Q: The target is peptide deformylase 2 from Corynebacterium efficiens: MTVRPIVIHGDPVLHNPTREVTEPISELQELIADMYETMEVANGVGLAANQIGVSKRIFVFNCPDDEGTMHRGCFINPVLETSEIPETMPADDGSDEEGCLSVPGEGFPTGRADWAKVTGLNEDGEEWSMEGTGFLARCFQHEVGHLDGVVYTDTLIGRWKRLAKKTIKANGWTEPGLTWTPGVDEDPFGHDV

The starting binder is: SQQEIFEILLKEFLKEAYAARKDAKRLRRVSEYYYNLAMKYLSDAKLRVRFEGAIYIQLHRNI

In silico complex, binder last:
């Protein structure tokens, strides 16, 4: 397994829907192993395949639930169900702040549903599902969003949308080709300092 | 009560973590401070795990 470069905002692979997996899942083992390793070294709680430049409907996660228990797994060809997003979201106290490995070093208040359920195949080709609330539900919505070609900054409203757009432009994240590699480049979220 | 201690510490932590969110070194110090307080004053194992999860979330902004 190998850490792969993370694609930064501006690359078409992040802004277009991924391809459904139709090949045998046995052929995806190296990719999935690399996704887990990349997520772990990046200190991420989730990773979608298009964040490493691969247009396939696959994401991995390692994310705490509301009780603090970590959940780890893989969804291939995921289908997402959610509750309604509360009109009061995002909260103005920072509790709804969300970041993304493909928008390095940034975070913005982001409205998400309080409940989400994902159904799909695991890396063994078995159908499974997981539902969650809170941060775990946020993770599932975030990762499936990536697979639909939506970066979380696309979902922002009001002043946060304007600030994110300014930040994206200022960093040059409007052009393809920018990456950062976990474990090689300085951690843009400060985990190494 | 343990639940009341948890709620007070969590609220204080989240406020300080939010204030520190753009300063990785400060955020790490805030997280360490409240981790130590939580381990000192919370004896309930489930509440300790919940508090650790809350710290993990604030330190991992990249979903």
């Amino acid at each position: 397994m190998t850490v792969r470069p993370i694609v930064i905002h501006g690359d078409p692979v992040l802004h277009n829907p991924t391809r459904e997996v139709t090949e045998p899942i046995s052929e995806l083992q190296e990719l999935i192993a690399d996704m887990y390793e990349t997520m772990e070294v990046a200190n991420g709680v989730g990773l979608a395949a298009n964040q490493i430049g691969v247009s396939k409907r696959i994401f991995v996660f390692n994310c705490p639930d509301d009780e603090g228990t970590m959940h780890r797994g893989c969804f291939i060809n995921p289908v997402l169900e959610t509750s309604e997003i509360p009109e009061t979201m995002p909260a103005d106290d920072g509790s709804d702040e969300e970041g993304c490995l493909s928008v390095p070093g940034e975070g913005f208040p982001t409205g998400r549903a309080d409940w989400a359920k994902v159904t799909g195949l695991n890396e063994d080709g078995e159908e499974w599902s997981m539902e969650g609330t809170g941060f775990l539900a946020r993770c599932f919505q975030h990762e499936v969003g990536h697979l639909d070609g939506v970066v979380y900054t696309d979902t922002l409203i009001g002043r946060w949308k304007r600030l994110a757009k300014k930040t994206i432009k200022a960093n040059g994240w409007t052009e393809p080709g920018l990456t950062w590699t976990p474990g090689v480049d300085e951690d843009p979220f400060g985990h190494d300092v | 009560s343990q639940q009341e201690i948890f709620e007070i510490l969590l609220k204080e932590f989240l406020k300080e973590a939010y204030a520190a969110r753009k300063d990785a070194k400060r955020l790490r110090r805030v997280s360490e401070y409240y981790y130590n307080l939580a381990m000192k004053y919370l004896s309930d194992a489930k509440l300790r795990v919940r508090f650790e999860g809350a710290i993990y979330i604030q330190l991992h902004r990249n979903i």

A: All structures and effects of sequence changes here are predicted, not measured.

Q: The binder's Val49, in its third helix, rests against target Gly68. What happens to binding with tyrosine in place of Val49?

A: It is predicted to get much weaker. The mutant has no reliable placement on the target, so contacts can't explain the loss, though a rigid ring may be too bulky here.

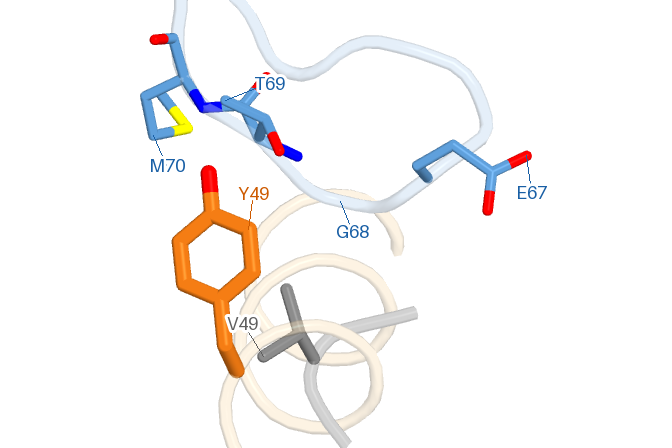
Tyrosine in place of Val49, overlaid on the earlier pose near target Gly68 and Thr69, with the old side chain gray, the new one orange and target residues blue. Throughout, dashed lines are the polar contacts of just the one model drawn; the text follows the consensus of the predictions, so the two can differ.

Q: Arg61, in the binder's tail, makes a backbone hydrogen bond with target Gly99. Is lysine in place of Arg61 harmful or helpful?

A: Neither, by the prediction, so the starting design stays. Lysine only grazes target Gly99, but keeping a long, positive side chain may be enough.

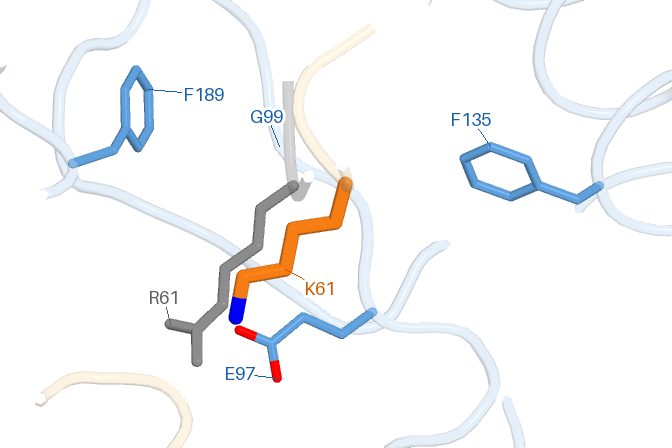
Lysine in place of Arg61, near target Glu97 and Gly99.

Q: The binder's Arg21 forms a salt bridge with target Glu97, while its Ala24 and Arg50 touch target Gly190 and Glu67, respectively. With asparagine in place of Arg21, isoleucine in place of Ala24 and tyrosine in place of Arg50, how would it fare?

A: Likely far worse than the running best. Asparagine loses the salt bridge, isoleucine still meets target Gly190, and tyrosine lies against target Asp66 and Glu67. Removing positive charges beside acidic residues may hurt, but no single edit can be blamed.

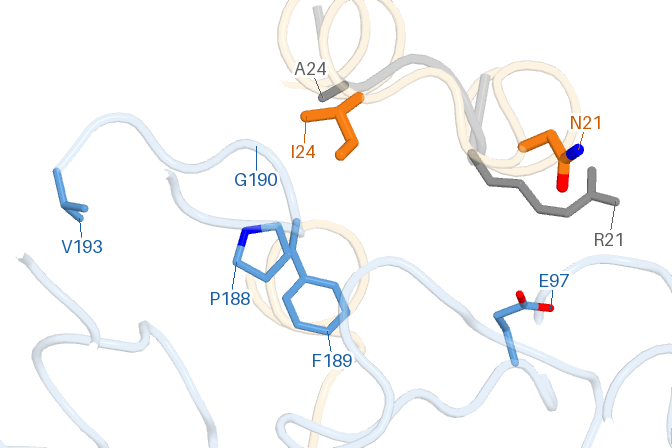
Isoleucine in place of Ala24 and asparagine in place of Arg21, near target Gly190 and Glu97.

Q: The binder's last residue, Ile63, sits in a target pocket lined by Val45, Glu98, Phe135, Arg138, Cys139 and His142. Tighter or looser binding with phenylalanine in place of Ile63?

A: Tighter, as modelled, and this becomes the running best. Phenylalanine touches the same lining. Its backbone keeps a hydrogen bond to target Gly99 and trades one to target His142 for bonds to Gln51 and Leu101. The ring probably fills the pocket better and helps seat the tail.

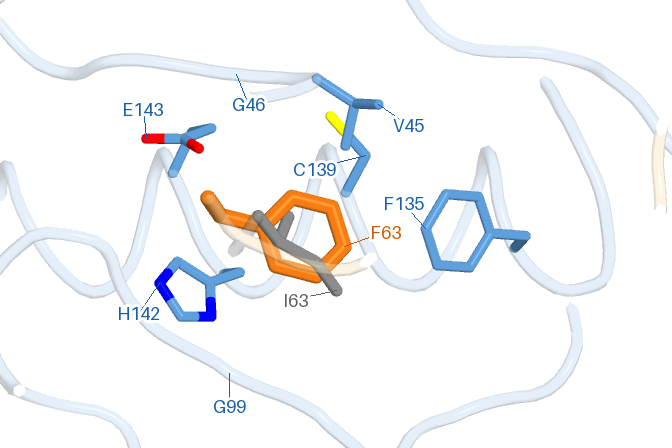
Phenylalanine in place of Ile63, among target Val45, Phe135 and His142.

Q: Any penalty from valine in place of Ala24, serine in place of Gly53 and aspartate in place of Phe63? The alanine touches target Gly190, the glycine brushes target Pro64 and Gly68, and the phenylalanine fills the pocket.

A: Yes, a large predicted penalty. Valine and serine touch target Gly190 and Gly68, but aspartate loses much of the pocket lining and sits near target Glu143. Burying a negative charge beside another is a plausible cause, though the other edits may contribute.

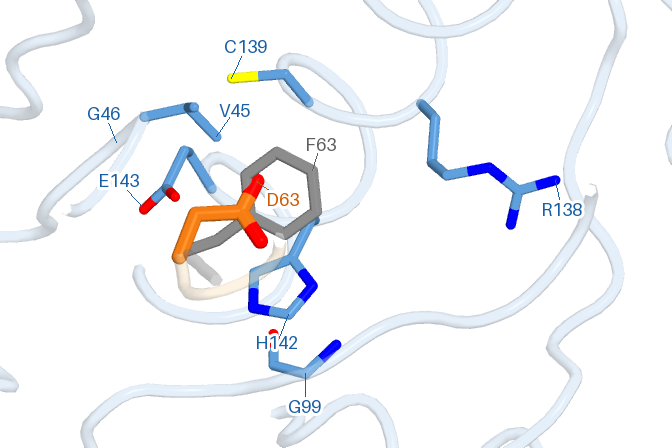
Aspartate in place of Phe63, near target His142 and Glu143.

Q: The binder's Tyr56 lies on target Pro64 and Met70, its Leu59 backbone bonds to target His191, and its Arg61 meets target Glu97, Gly99 and Phe135. What happens with serine in place of Tyr56, methionine in place of Leu59 and lysine in place of Arg61?

A: Predicted binding gets much weaker. Serine makes no lasting contact, while methionine and lysine keep their backbone bonds and lysine adds a bond to target Gly94. Lysine alone is neutral in the starting design, so the lost ring is the leading suspect.

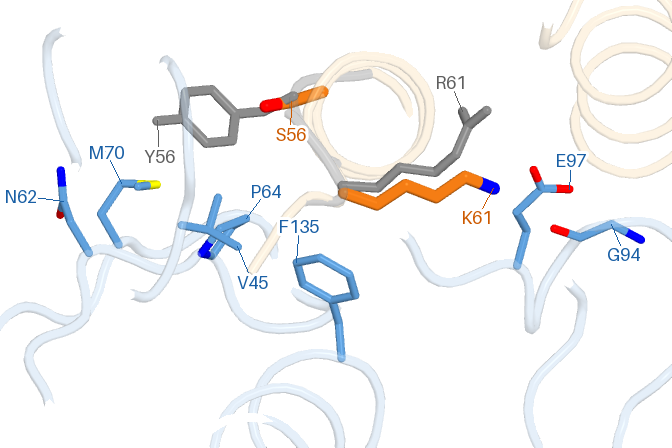
Serine in place of Tyr56 and lysine in place of Arg61, near target Pro64, Met70 and Glu97.

Q: Is it harmful or helpful to combine isoleucine in place of Val49, phenylalanine in place of Arg61 and serine in place of Asn62? On the target, the valine touches Gly68; the arginine Glu97, Gly99 and Phe135; and the asparagine Val45, Gly99, Leu101 and Phe189.

A: Very harmful, the prediction suggests. No dependable bound arrangement emerges, leaving the cause unresolved.

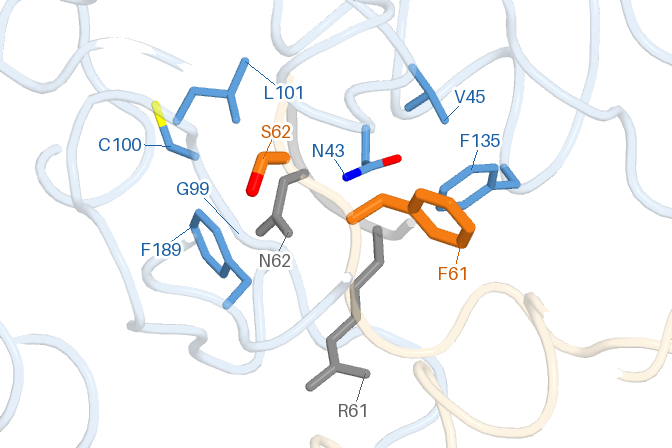
Phenylalanine in place of Arg61 and serine in place of Asn62, near target Gly99, Leu101 and Phe135.

Q: Were the binder to carry serine in place of Ala24, glutamate in place of Lys40 and glutamine in place of Val49, how would it fare? The alanine and valine touch target Gly190 and Gly68, and the lysine has no regular partner.

A: Likely on par with the running best, so these edits are dropped. Serine hydrogen-bonds to target Gly190 and glutamine to target Glu67 and Thr69, while glutamate stays out of contact. The new bonds may simply replace bonds to water.

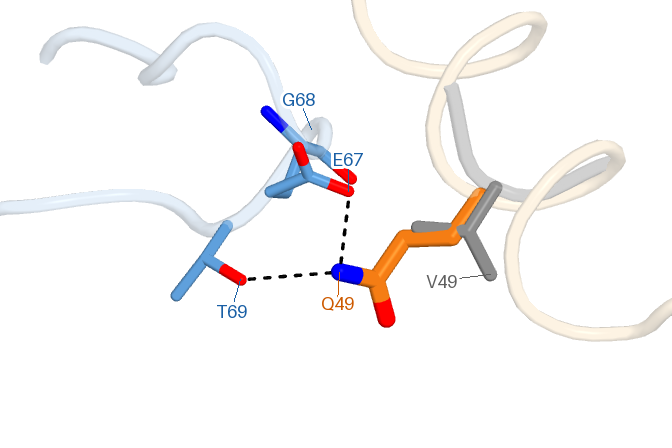
Glutamine in place of Val49, beside target Glu67, Gly68 and Thr69.

Q: Back in the pocket that the binder's ring fills, tighter or looser with methionine in place of Phe63?

A: Neither, really, in the prediction, and phenylalanine stays. Methionine reaches most of the same lining and keeps the backbone bonds, suggesting that hydrophobic bulk and reach matter more than aromaticity.

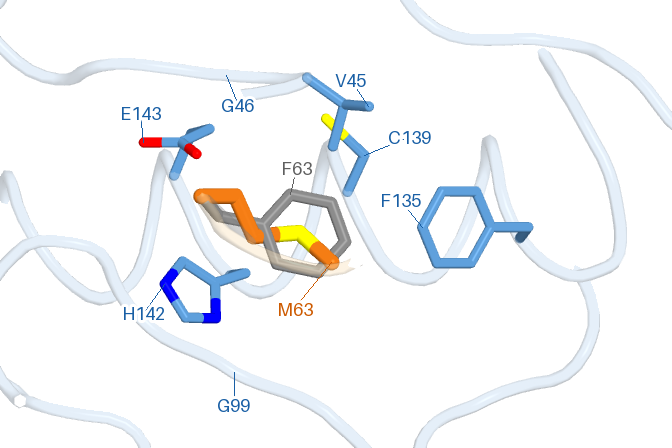
Methionine in place of Phe63, among target Val45, Phe135 and Cys139.

Q: The binder's Arg50 leans on target Glu67. Any penalty from leucine in place of Arg50?

A: Yes, a heavy one is predicted. Leucine still touches target Glu67, so lost contact doesn't explain it. This acidic loop probably prefers a positive neighbour, which would also fit the earlier mutant with tyrosine here.

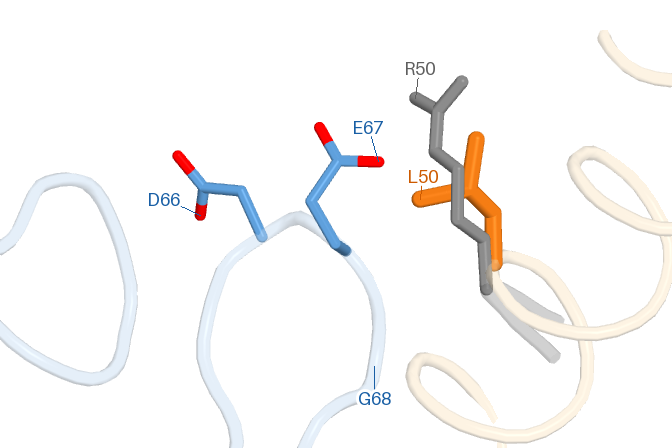
Leucine in place of Arg50, beside target Asp66 and Glu67.

Q: In the binder's second helix, Lys25 touches target Val193 and Arg28 bonds to that valine's backbone. What happens with methionine in place of Lys25, proline in place of Arg28 and, in the pocket, valine in place of Phe63?

A: Binding is expected to weaken. Both helix positions let go of the target, and the smaller valine loses target Arg138 and the bonds to Gln51 and Leu101. Proline may also disturb the helix, and these effects can't be separated.

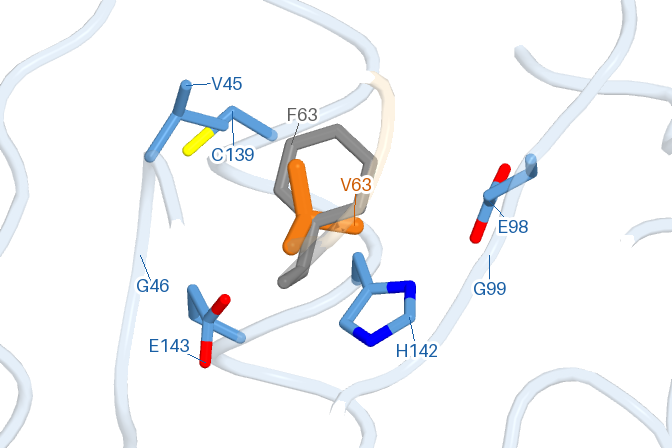
Valine in place of Phe63, among target Val45, Cys139 and His142.

Q: Are phenylalanine in place of Tyr18, lysine in place of Val49 and phenylalanine in place of Tyr56 harmful or helpful together? On the target, the first position touches Gly94 and Glu97, the second Gly68, and the third Pro64 and Met70.

A: Apparently neither, as computed, so the running best stands. The binder's Phe18 still meets target Gly94, its Lys49 adds a hydrogen bond to target Thr69, and its Phe56 covers target Val45, Pro64 and Met70. Both tyrosine hydroxyls seem dispensable in this combination.

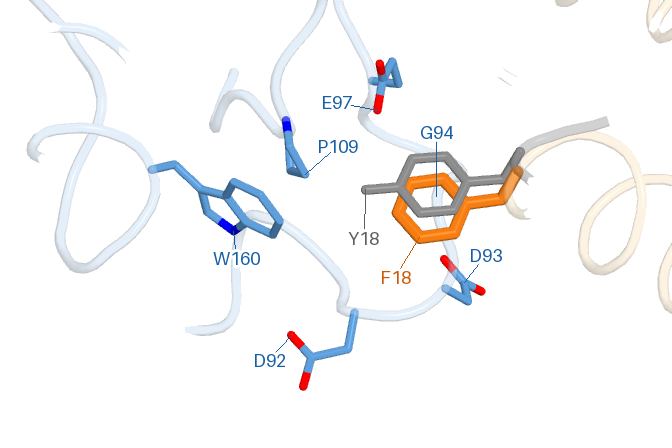
Phenylalanine in place of Tyr18, near target Gly94 and Glu97.

Q: How would the binder fare with lysine in place of Val49, glutamate in place of Gln58 and tyrosine in place of Asn62? The valine meets target Gly68, the glutamine has no stable contact, and the asparagine meets target Val45, Gly99, Leu101 and Phe189.

A: Likely better than the running best, and all three edits carry forward. Tyrosine spreads across target Asn43, Gly44, Gly99, Cys100, Leu101, Phe189 and His191, hydrogen-bonding to Asn43 and His191. Lysine again bonds to target Thr69, and glutamate finds no partner. The ring's broad contact plausibly explains the gain, but no mutant isolates it.

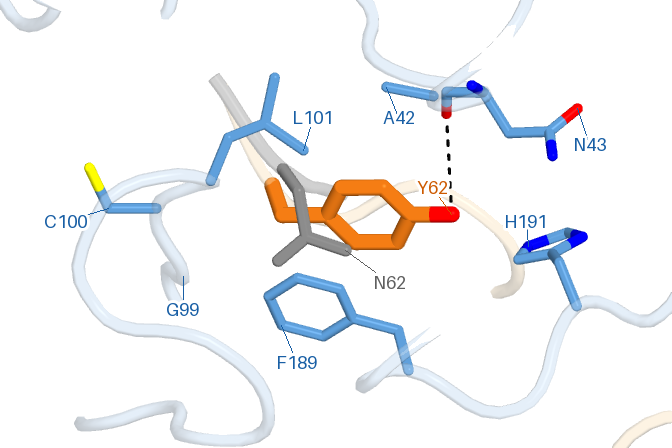
Tyrosine in place of Asn62, among target Asn43, Leu101, Phe189 and His191.

Q: The binder's Leu59 bonds through its backbone to target His191. Tighter or looser with asparagine in place of Leu59?

A: Tighter, by the prediction, making this the running best. The same backbone bond remains, so the contacts don't explain the gain. A polar side chain may better suit the end of this helix.

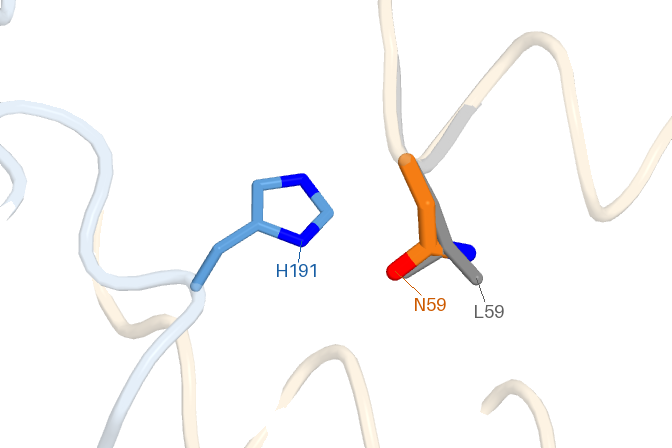
Asparagine in place of Leu59, beside target His191.

Q: The binder's Tyr56 now covers target Val45, Pro64 and Met70. Any penalty from valine in place of Tyr56?

A: Yes, a severe predicted one, and the binder's placement becomes uncertain. Taken with the serine and phenylalanine mutants, this suggests that the hydrophobic patch needs the reach and breadth of a ring.

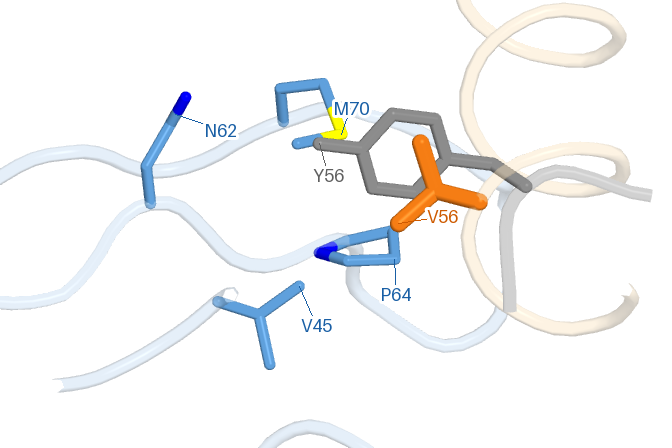
Valine in place of Tyr56, near target Val45, Pro64 and Met70.

Q: What happens with leucine in place of Asn59, asparagine in place of Tyr62 and alanine in place of Phe63? At present, the first position bonds to target His191, the second spans the target loops around Asn43, Leu101 and His191, and the third fills the pocket.

A: Modelled binding gets weaker. Leucine keeps the backbone bond, but asparagine loses target Asn43 and His191. Alanine retains its backbone bonds while resting only against target Gly46 and His142. Undoing two retained edits and largely emptying the pocket may all contribute.

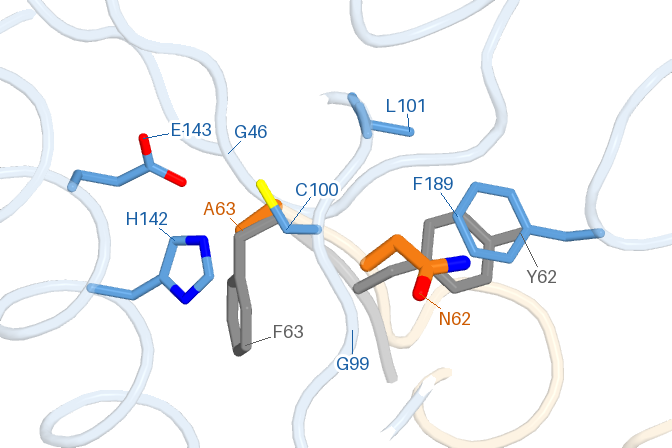
Asparagine in place of Tyr62 and alanine in place of Phe63, near target Leu101, His142 and Phe189.

Q: Which design comes out best overall?

A: The one carrying Lys49, Glu58, Asn59, Tyr62 and Phe63. It has a confidently modelled interface and is predicted to bind far better than the start.

Its sequence is: SQQEIFEILLKEFLKEAYAARKDAKRLRRVSEYYYNLAMKYLSDAKLRKRFEGAIYIENHRYF

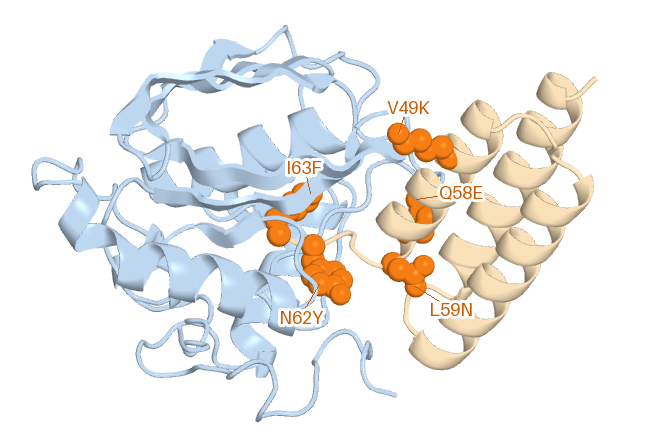
The final complex, with the target pale blue, the binder pale orange and side chains that differ from the start as orange spheres.

Q: What does this target want from a binder?

A: The predictions favor a tail that pairs its backbone with target Gly99 and Leu101 and ends in a large hydrophobic residue, phenylalanine or methionine, at binder position 63. They favor an aromatic ring at binder position 56, over target Pro64 and Met70, and arginine at 50, beside target Glu67. Asparagine helps at binder position 59, and tyrosine at 62 looks useful, though its gain comes alongside other edits. Binder position 49 appears to accept flexible, polar lysine or glutamine.

On the binder, the predictions argue against tyrosine at 49, leucine at 50 and small side chains at 56. Less directly, since the evidence comes from combined edits, they also discourage a small or negatively charged residue at 63.